Shaping a nanobody against a BON domain-containing protein

A threonine on a short helix lay at the centre of the binding site, with a glycine-containing loop on one side and the end of a second helix nearby. The target was a BON domain-containing protein from the Terrabacteria group, possibly a single domain of it. All structures were computer models, and effects on binding were predicted from them, not measured.

Target sequence: MPNPRRLYTIRIAGRLGATALSAFPSMACELRGSETVLTGRLEDRSALFGVLAQIEALDLDLVELRCVGSRARSPESGHDHSPDCG

Starting nanobody: QVQLQESGGGLVQAGGSLRLSCAASGTTISKYNMGWYRQAPGKERELVAGIVHKGQPVYADSVKSRFTISRDNAKNTVYLQMNSLKPEDTAVYYCAAEGVRYSDLNYWGQGTQVTVSS

Modelled complex:
């Protein structure tokens, strides 16, 4: 009965180029000043660790990881918007 | 100074293959994410394939399983093997050396024309 999907926001130091961003195909990207913000819903804990392992494999500097709680179950929230994770 | 030189472009029939090479000088390519981009007339330049500095390849969906990027650090050269070519693959192909954390630290080759006839 696990809730497999949570929204994550990941801040990475630096302005990543297209080659690096292509390594995160399930994440939406925003360049924000001198940082890159990746946002995406991940199916389970294994998917999250996969993204974190990718960040390490690409030698990137993780600044902050945030996740939205388990609201993904609320009438399956048909929302596709404005998630927070704290 | 970093210089990138592409070669291997040309005219090929649909279904054929080409292998592009990008020889680098003035730096060691393993310091960069290396990318192959293409630009068709009237279109934006798009990433086709890349190999991140630690060696992991990435591919655009439109070329997955048909194109293979590889790197030879001893020859300081990146390759793009293009198989099962389609007319839609017609473009000028560019090699780029991209800063790992900064997209504005990029070096580009002059490009090589690939034309796929139907």
């Amino acid at each position: 009965m696990p809730n497999p999907r949570r929204l994550y926001t990941i801040r990475i130091a630096g302005r990543l180029g297209a080659t690096a961003l292509s390594a995160f195909p399930s994440m939406a990207c925003e360049l924000r000043g001198s940082e890159t913000v990746l946002t995406g819903r991940l199916e389970d804990r294994s998917a999250l660790f996969g993204v974190l392992a990718q960040i390490e494999a690409l030698d990137l500097d993780l600044v902050e990881l945030r996740c939205v709680g388990s609201r993904a179950r609320s009438p399956e929230s048909g929302h596709d918007h404005s998630p927070d994770c704290g | 100074q970093v210089q990138l030189q592409e070669s291997g472009g040309g005219l090929v029939q649909a279904g054929g293959s080409l292998r592009l090479s990008c020889a680098a000088s003035g730096t060691t390519i393993s310091k960069y994410n290396m990318g192959w981009y293409r630009q068709a007339p009237g279109k934006e330049r798009e990433l086709v394939a890349g190999i991140v500095h630690k060696g992991q390849p990435v591919y655009a969906d439109s070329v997955k399983s048909r194109f293979t990027i590889s790197r030879d650090n001893a020859k300081n050269t990146v390759y793009l093997q293009m198989n099962s070519l389609k007319p839609e693959d017609t473009a000028v192909y560019y090699c780029a050396a991209e800063g790992v954390r900064y997209s504005d630290l990029n070096y580009w080759g002059q490009g090589t024309q690939v034309t796929v006839s139907s």

Residues are numbered sequentially along each chain, not by an antibody scheme. At the start, binder N33 in CDR1 and E98 in CDR3 met the threonine, target T19, while framework Y37 and L47 rested on target A18. CDR2 lay against target S22, Q54, L58 and D59, and CDR3 paired its backbone with that of target R15. Each candidate was made by editing the incumbent, the best binder so far, and was compared with it.

The first candidate was G50S, at a CDR2 glycine that only grazed target T19. The prediction was reduced binding. The complex could not be modelled with confidence, but the glycine may have marked a spot with little room for a side chain.

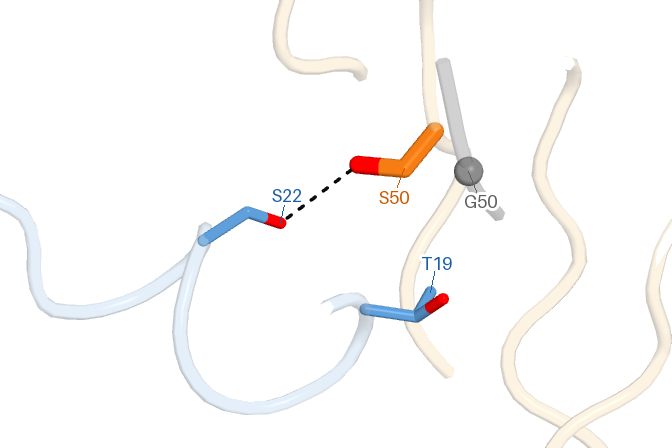
G50S near target T19 and S22, with the old side chain in gray, the new one in orange and target residues in blue. In every panel, a dashed line is a polar contact in that particular model; only those that persist from model to model count as bonds in the text.

Q56A/R101K changed two polar residues. Binder Q56 in CDR2 had hydrogen-bonded to target Q54, while R101 in CDR3 had bonded to the backbones of target R15 and D59 and formed a salt bridge with D61. The computed effect, judged against the incumbent, was a reduction in binding. No reliable pose emerged, and this pair alone could not show which edit was responsible.

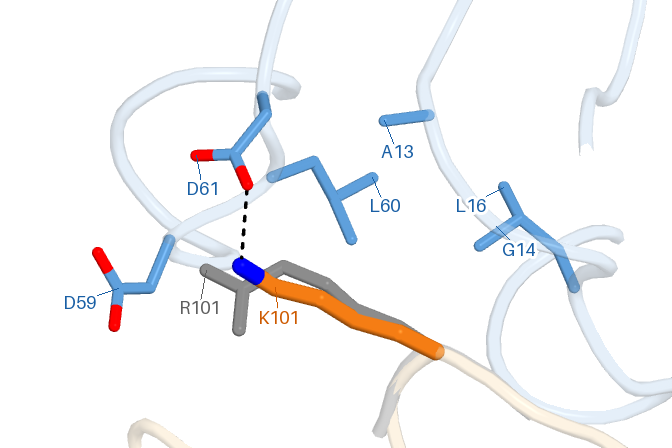
R101K, from the paired edit, among target A13, G14, L16 and D59 to D61.

G50D put a carboxylate where the binder's glycine had brushed target T19. In the prediction, it seemed to hurt binding badly. Its contacts were uncertain, but a charge in a confined space would plausibly suffer from both crowding and loss of surrounding water.

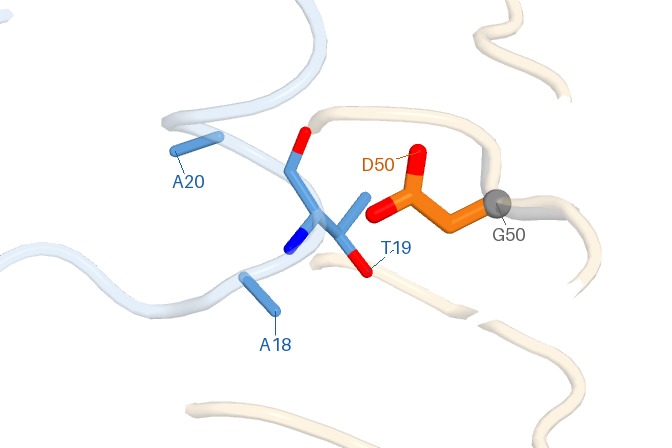
G50D laid onto the incumbent's pose, beside target A18, T19 and A20.

R101K alone kept the positive charge of the arginine that had engaged target R15, D59 and D61. Its predicted affinity probably stayed level with the incumbent's, and it was not adopted. The lysine made only glancing contacts, and binder Y102 lost its packing against target G14. The salt bridge therefore looked dispensable, and Q56A became the likelier cause of the earlier pair's decline.

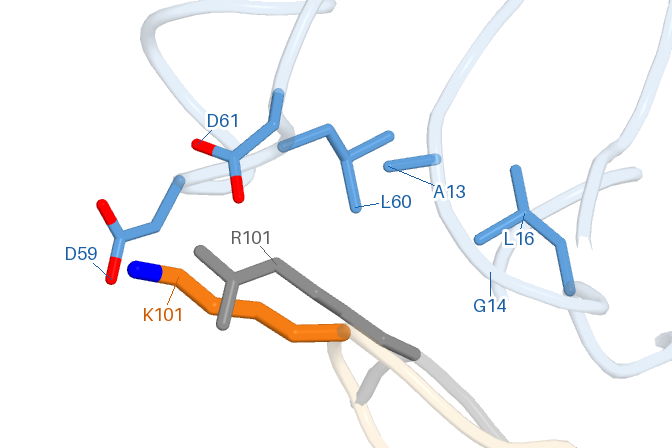
R101K alone, among target A13, G14, L16 and D59 to D61.

H53M replaced a CDR2 histidine that lay against target L58. The prediction was greatly reduced binding. No dependable structure was available to explain it, though a flexible methionine may have been a poor substitute for a flat, polar ring.

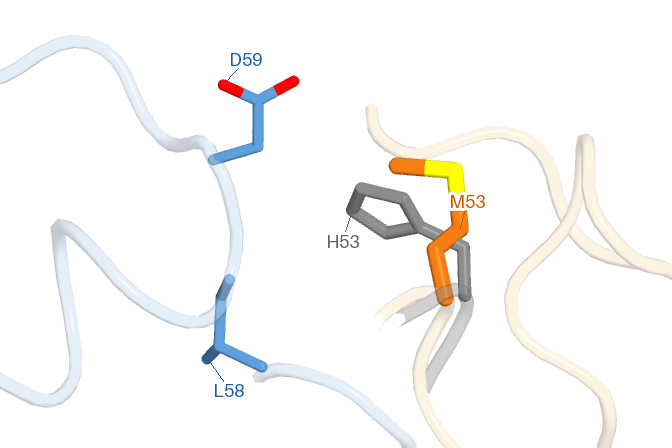
H53M superposed on the incumbent's pose, with target L58 and D59.

Y102I/S103I placed two isoleucines in CDR3, where the tyrosine had covered target G14 and the serine had paired backbones with target R15. The modelled effect was a reduction in binding. The contacts could not be established, but adjacent branched side chains may have disturbed the loop shape needed for that pairing.

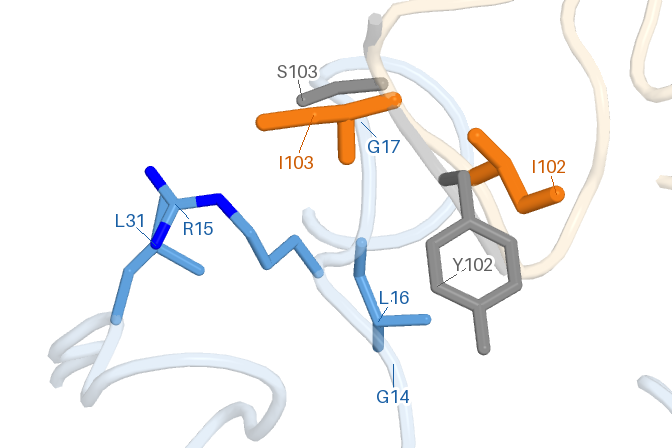
Y102I/S103I beside target G14 to G17 and L31.

E98H exchanged the CDR3 glutamate that hydrogen-bonded to target T19. It appeared to hurt predicted binding severely. The new arrangement was unresolved, but histidine perhaps lacked the hydrogen-bond acceptors to stand in for the carboxylate.

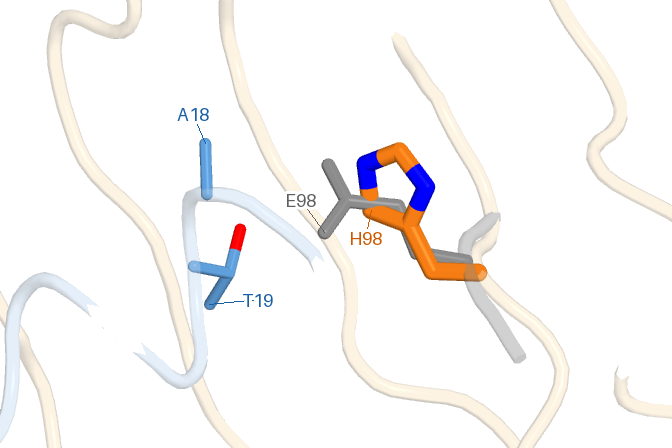
E98H laid onto the incumbent's pose, next to target A18 and T19.

H53N set a small amide in place of the ring resting on target L58. Its computed affinity probably sank below the incumbent's, though less than with methionine, and its pose was also uncertain. Together, the two variants suggested that neither polarity nor hydrophobic bulk alone could replace the histidine.

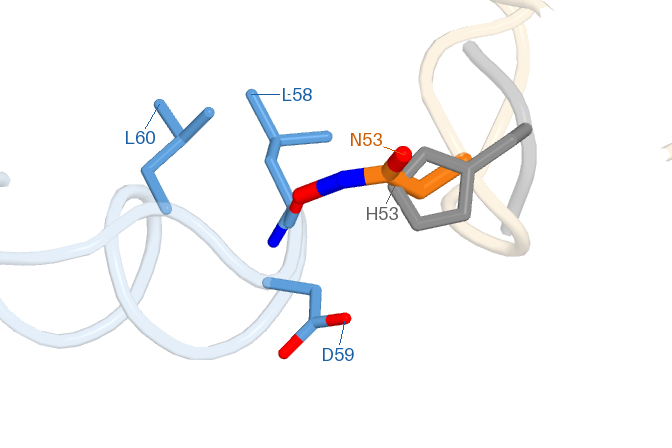
H53N near target L58, D59 and L60.

V58P altered a CDR2 valine that leaned on target S22. The prediction was weaker binding. There was no trustworthy pose to inspect, but proline restricts the backbone and lacks an amide hydrogen, either of which could have distorted this stretch.

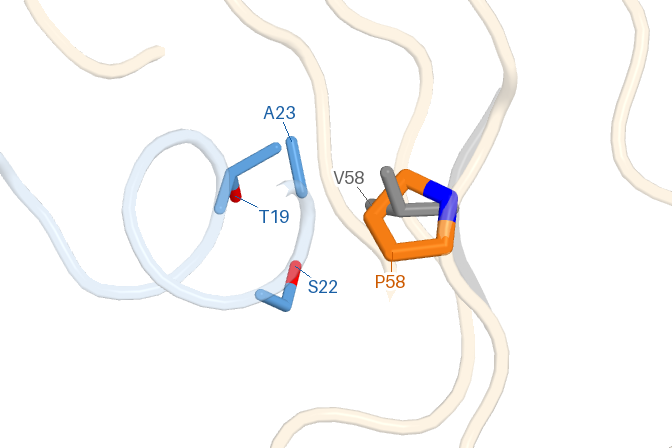
V58P facing target T19, S22 and A23.

G50S/V52I enlarged both the glycine skimming target T19 and a CDR2 valine in contact with target L58. Against the incumbent, the computed effect was a reduction in binding. The geometry remained unclear. Since G50S had been unfavorable alone, the result said little about isoleucine except that it did not rescue the serine.

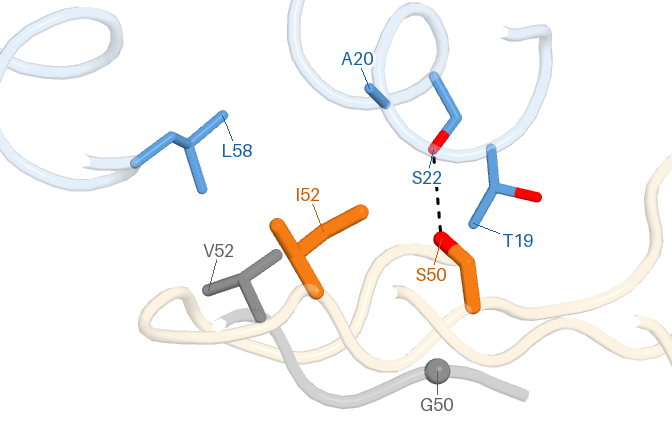
G50S/V52I among target T19, A20, S22 and L58.

Y102N swapped the aromatic ring over target G14 for a short polar side chain. It seemed to help predicted binding, and this candidate became the incumbent. The asparagine only brushed target R15, but binder D104 gained a salt bridge with that arginine and binder V58 reached target T19, while binder E98 lost its hydrogen bond to T19. The benefit was probably indirect, with removal of the ring letting CDR3 settle differently.

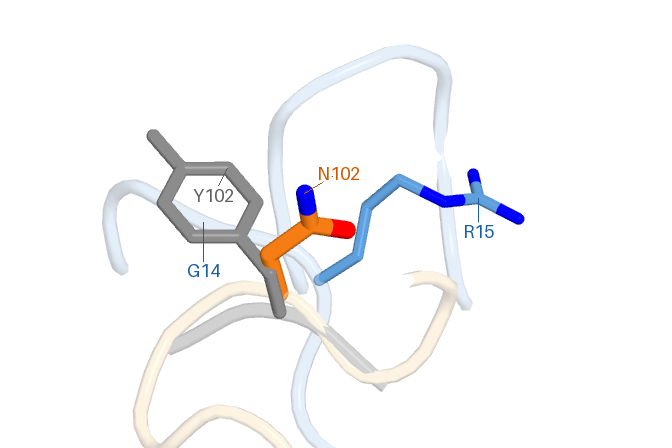
Y102N next to target G14 and R15.

R101Y, made with N102 in place, removed an arginine that now formed salt bridges with target D59 and D61 as well as bonding to the target's backbone. Modelled affinity probably stayed level, and the incumbent was retained. Tyrosine preserved the hydrogen bonds to the backbones of target R15 and D59 and rested on L60, while binder Q56 lost its bond to target Q54. New packing may have offset the lost polar contacts.

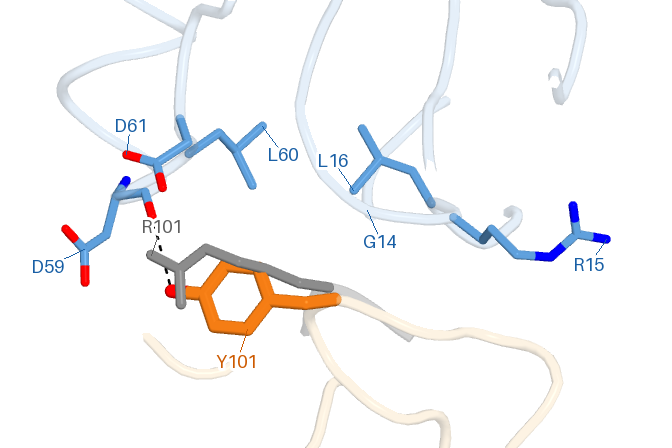
R101Y between target G14 to L16 and D59 to D61.

G50Q introduced a long, neutral side chain at the glycine bordering target T19. The prediction was sharply reduced binding, with no reliable pose. Serine, aspartate and glutamine had now all fared poorly, the larger two most of all, which pointed to lack of space more than to charge.

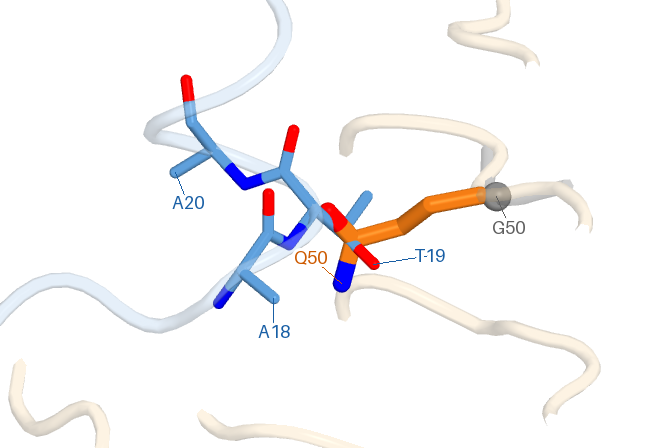
G50Q overlaid on the incumbent's pose, with target A18, T19 and A20.

N33F/S103I made two small polar residues larger and hydrophobic. Binder N33 had sat against target T19, and binder S103 had made two hydrogen bonds with the backbone of target R15. The modelled effect was a large reduction in binding. The complex was poorly defined, and neither edit had been tested alone. Phenylalanine may have crowded the threonine, while isoleucine lacked the serine's hydrogen-bonding hydroxyl.

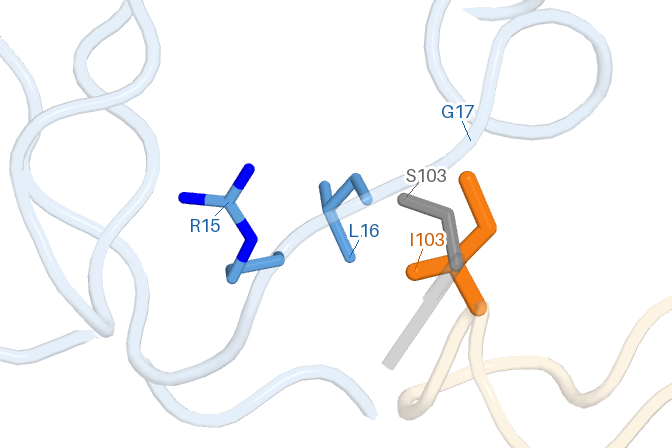
S103I, from the paired edit, alongside target R15, L16 and G17.

V52L/R101Y lengthened the valine touching target L58 and replaced the arginine paired with target D59 and D61. The pair seemed to help predicted binding, and both edits joined Y102N in the incumbent. Leucine spanned target T19 and L58, while tyrosine again kept the backbone bonds and lay on target L60. Binder Y37 gained a hydrogen bond to target T19, and binder K54 and E98 met target L58 and G17, respectively. Binder L47 and V58 lost their packing against target A18 and T19. Because R101Y alone had been neutral, the leucine bridging the two helices probably supplied the gain, though it may have needed the tyrosine.

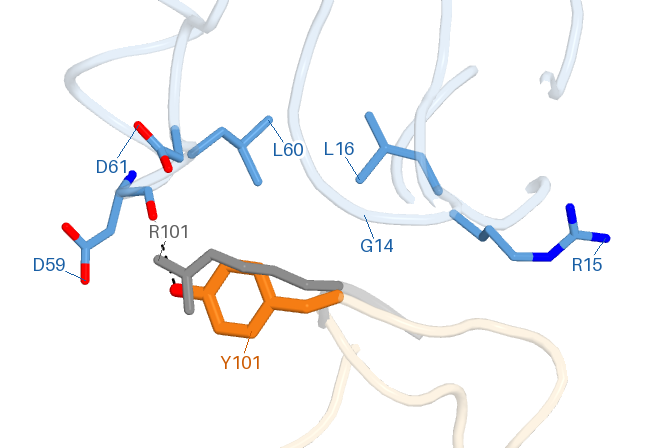
R101Y, from the paired edit, with target G14 to L16 and D59 to D61.

V58T exchanged a methyl for a hydroxyl on the binder valine lying against target S22 and A23. Its predicted affinity probably rose above the incumbent's, and the edit was carried forward. Threonine retained both contacts and added a hydrogen bond to target S22. Binder E98 also gained packing against target T19 and a bond to the backbone of A20. The likely advantage was a polar partner for the serine with almost no change in shape.

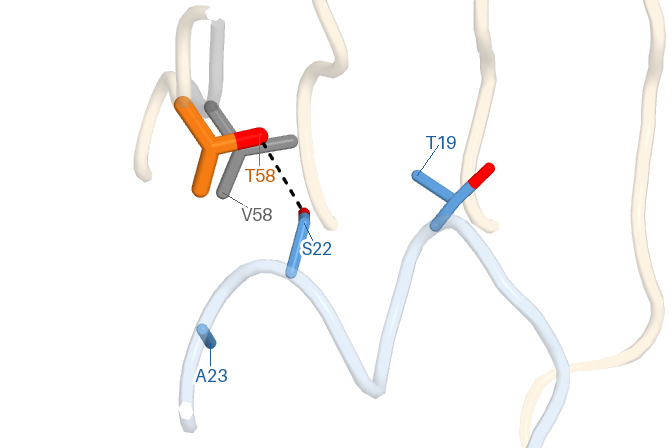
V58T beside target T19, S22 and A23.

G99H added a ring at a CDR3 glycine that had no persistent contact with the target. The prediction was reduced binding. Histidine made no lasting contact either, so the contacts did not explain the result. The loop may have needed glycine's flexibility.

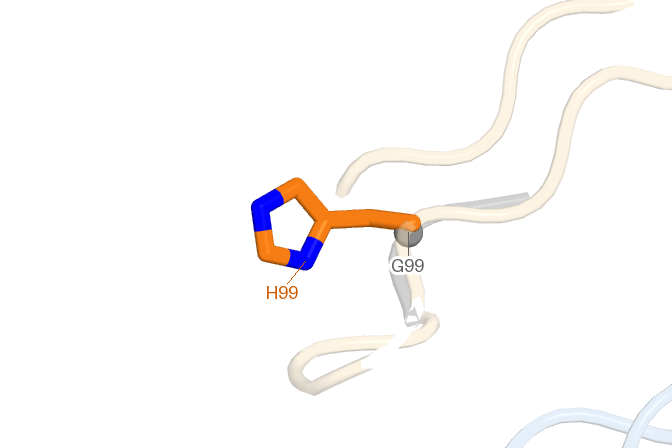
G99H, with no target residue close enough to be drawn.

Q56I/N106L replaced the glutamine bonded to target Q54 and a CDR3 asparagine that did not consistently reach the target. The computed effect on binding was neutral, and neither edit was kept. Isoleucine settled against target A57 and L58, perhaps compensating for the lost hydrogen bond, while the leucine found no steady partner.

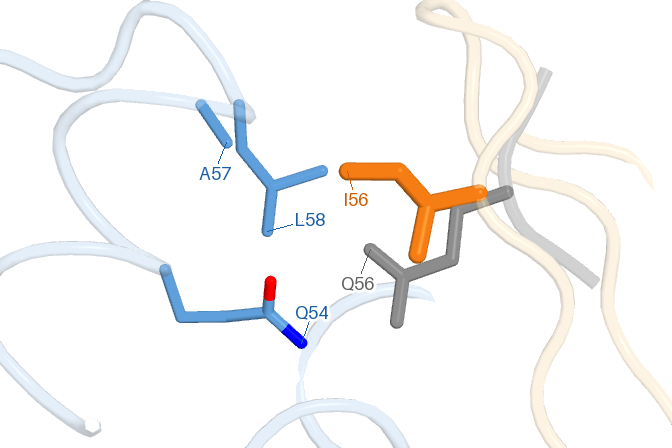
Q56I, from the paired edit, near target Q54, A57 and L58.

The best design overall was V52L/V58T/R101Y/Y102N. It was predicted to bind far better than the starting nanobody, and its interface was modelled with confidence.

Final nanobody: QVQLQESGGGLVQAGGSLRLSCAASGTTISKYNMGWYRQAPGKERELVAGILHKGQPTYADSVKSRFTISRDNAKNTVYLQMNSLKPEDTAVYYCAAEGVYNSDLNYWGQGTQVTVSS

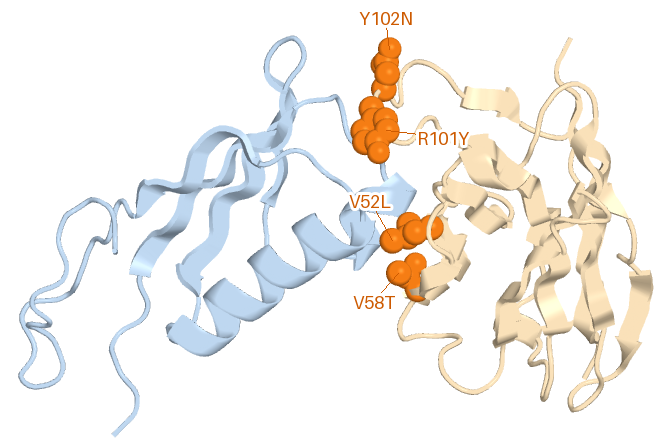
The final complex, with the target in pale blue, the binder in pale orange and side chains that differ from the start as orange spheres.

For this target, the predictions favored a close, partly polar fit around the helix bearing T19. Binder N33 packed against the threonine, Y37 and E98 hydrogen-bonded to it, and the small hydroxyl-bearing T58 suited target S22. A leucine at binder position 52 bridged to target L58, flanked by the ring of binder H53, while binder K54 paired with target D59. Binder position 56 seemed to need enough side chain to hydrogen-bond or pack.

Along the target's loop, the models favored backbone pairing with R15 through binder positions 101 and 103, with serine at 103, a small polar residue at 102 and D104 supplying a salt bridge. Position 101 did not need a positive charge. The changes they disfavored were added side chains at binder G50 or G99, the tested replacements of H53 and E98, proline at 58, and the hydrophobic pairs that put isoleucine at 103.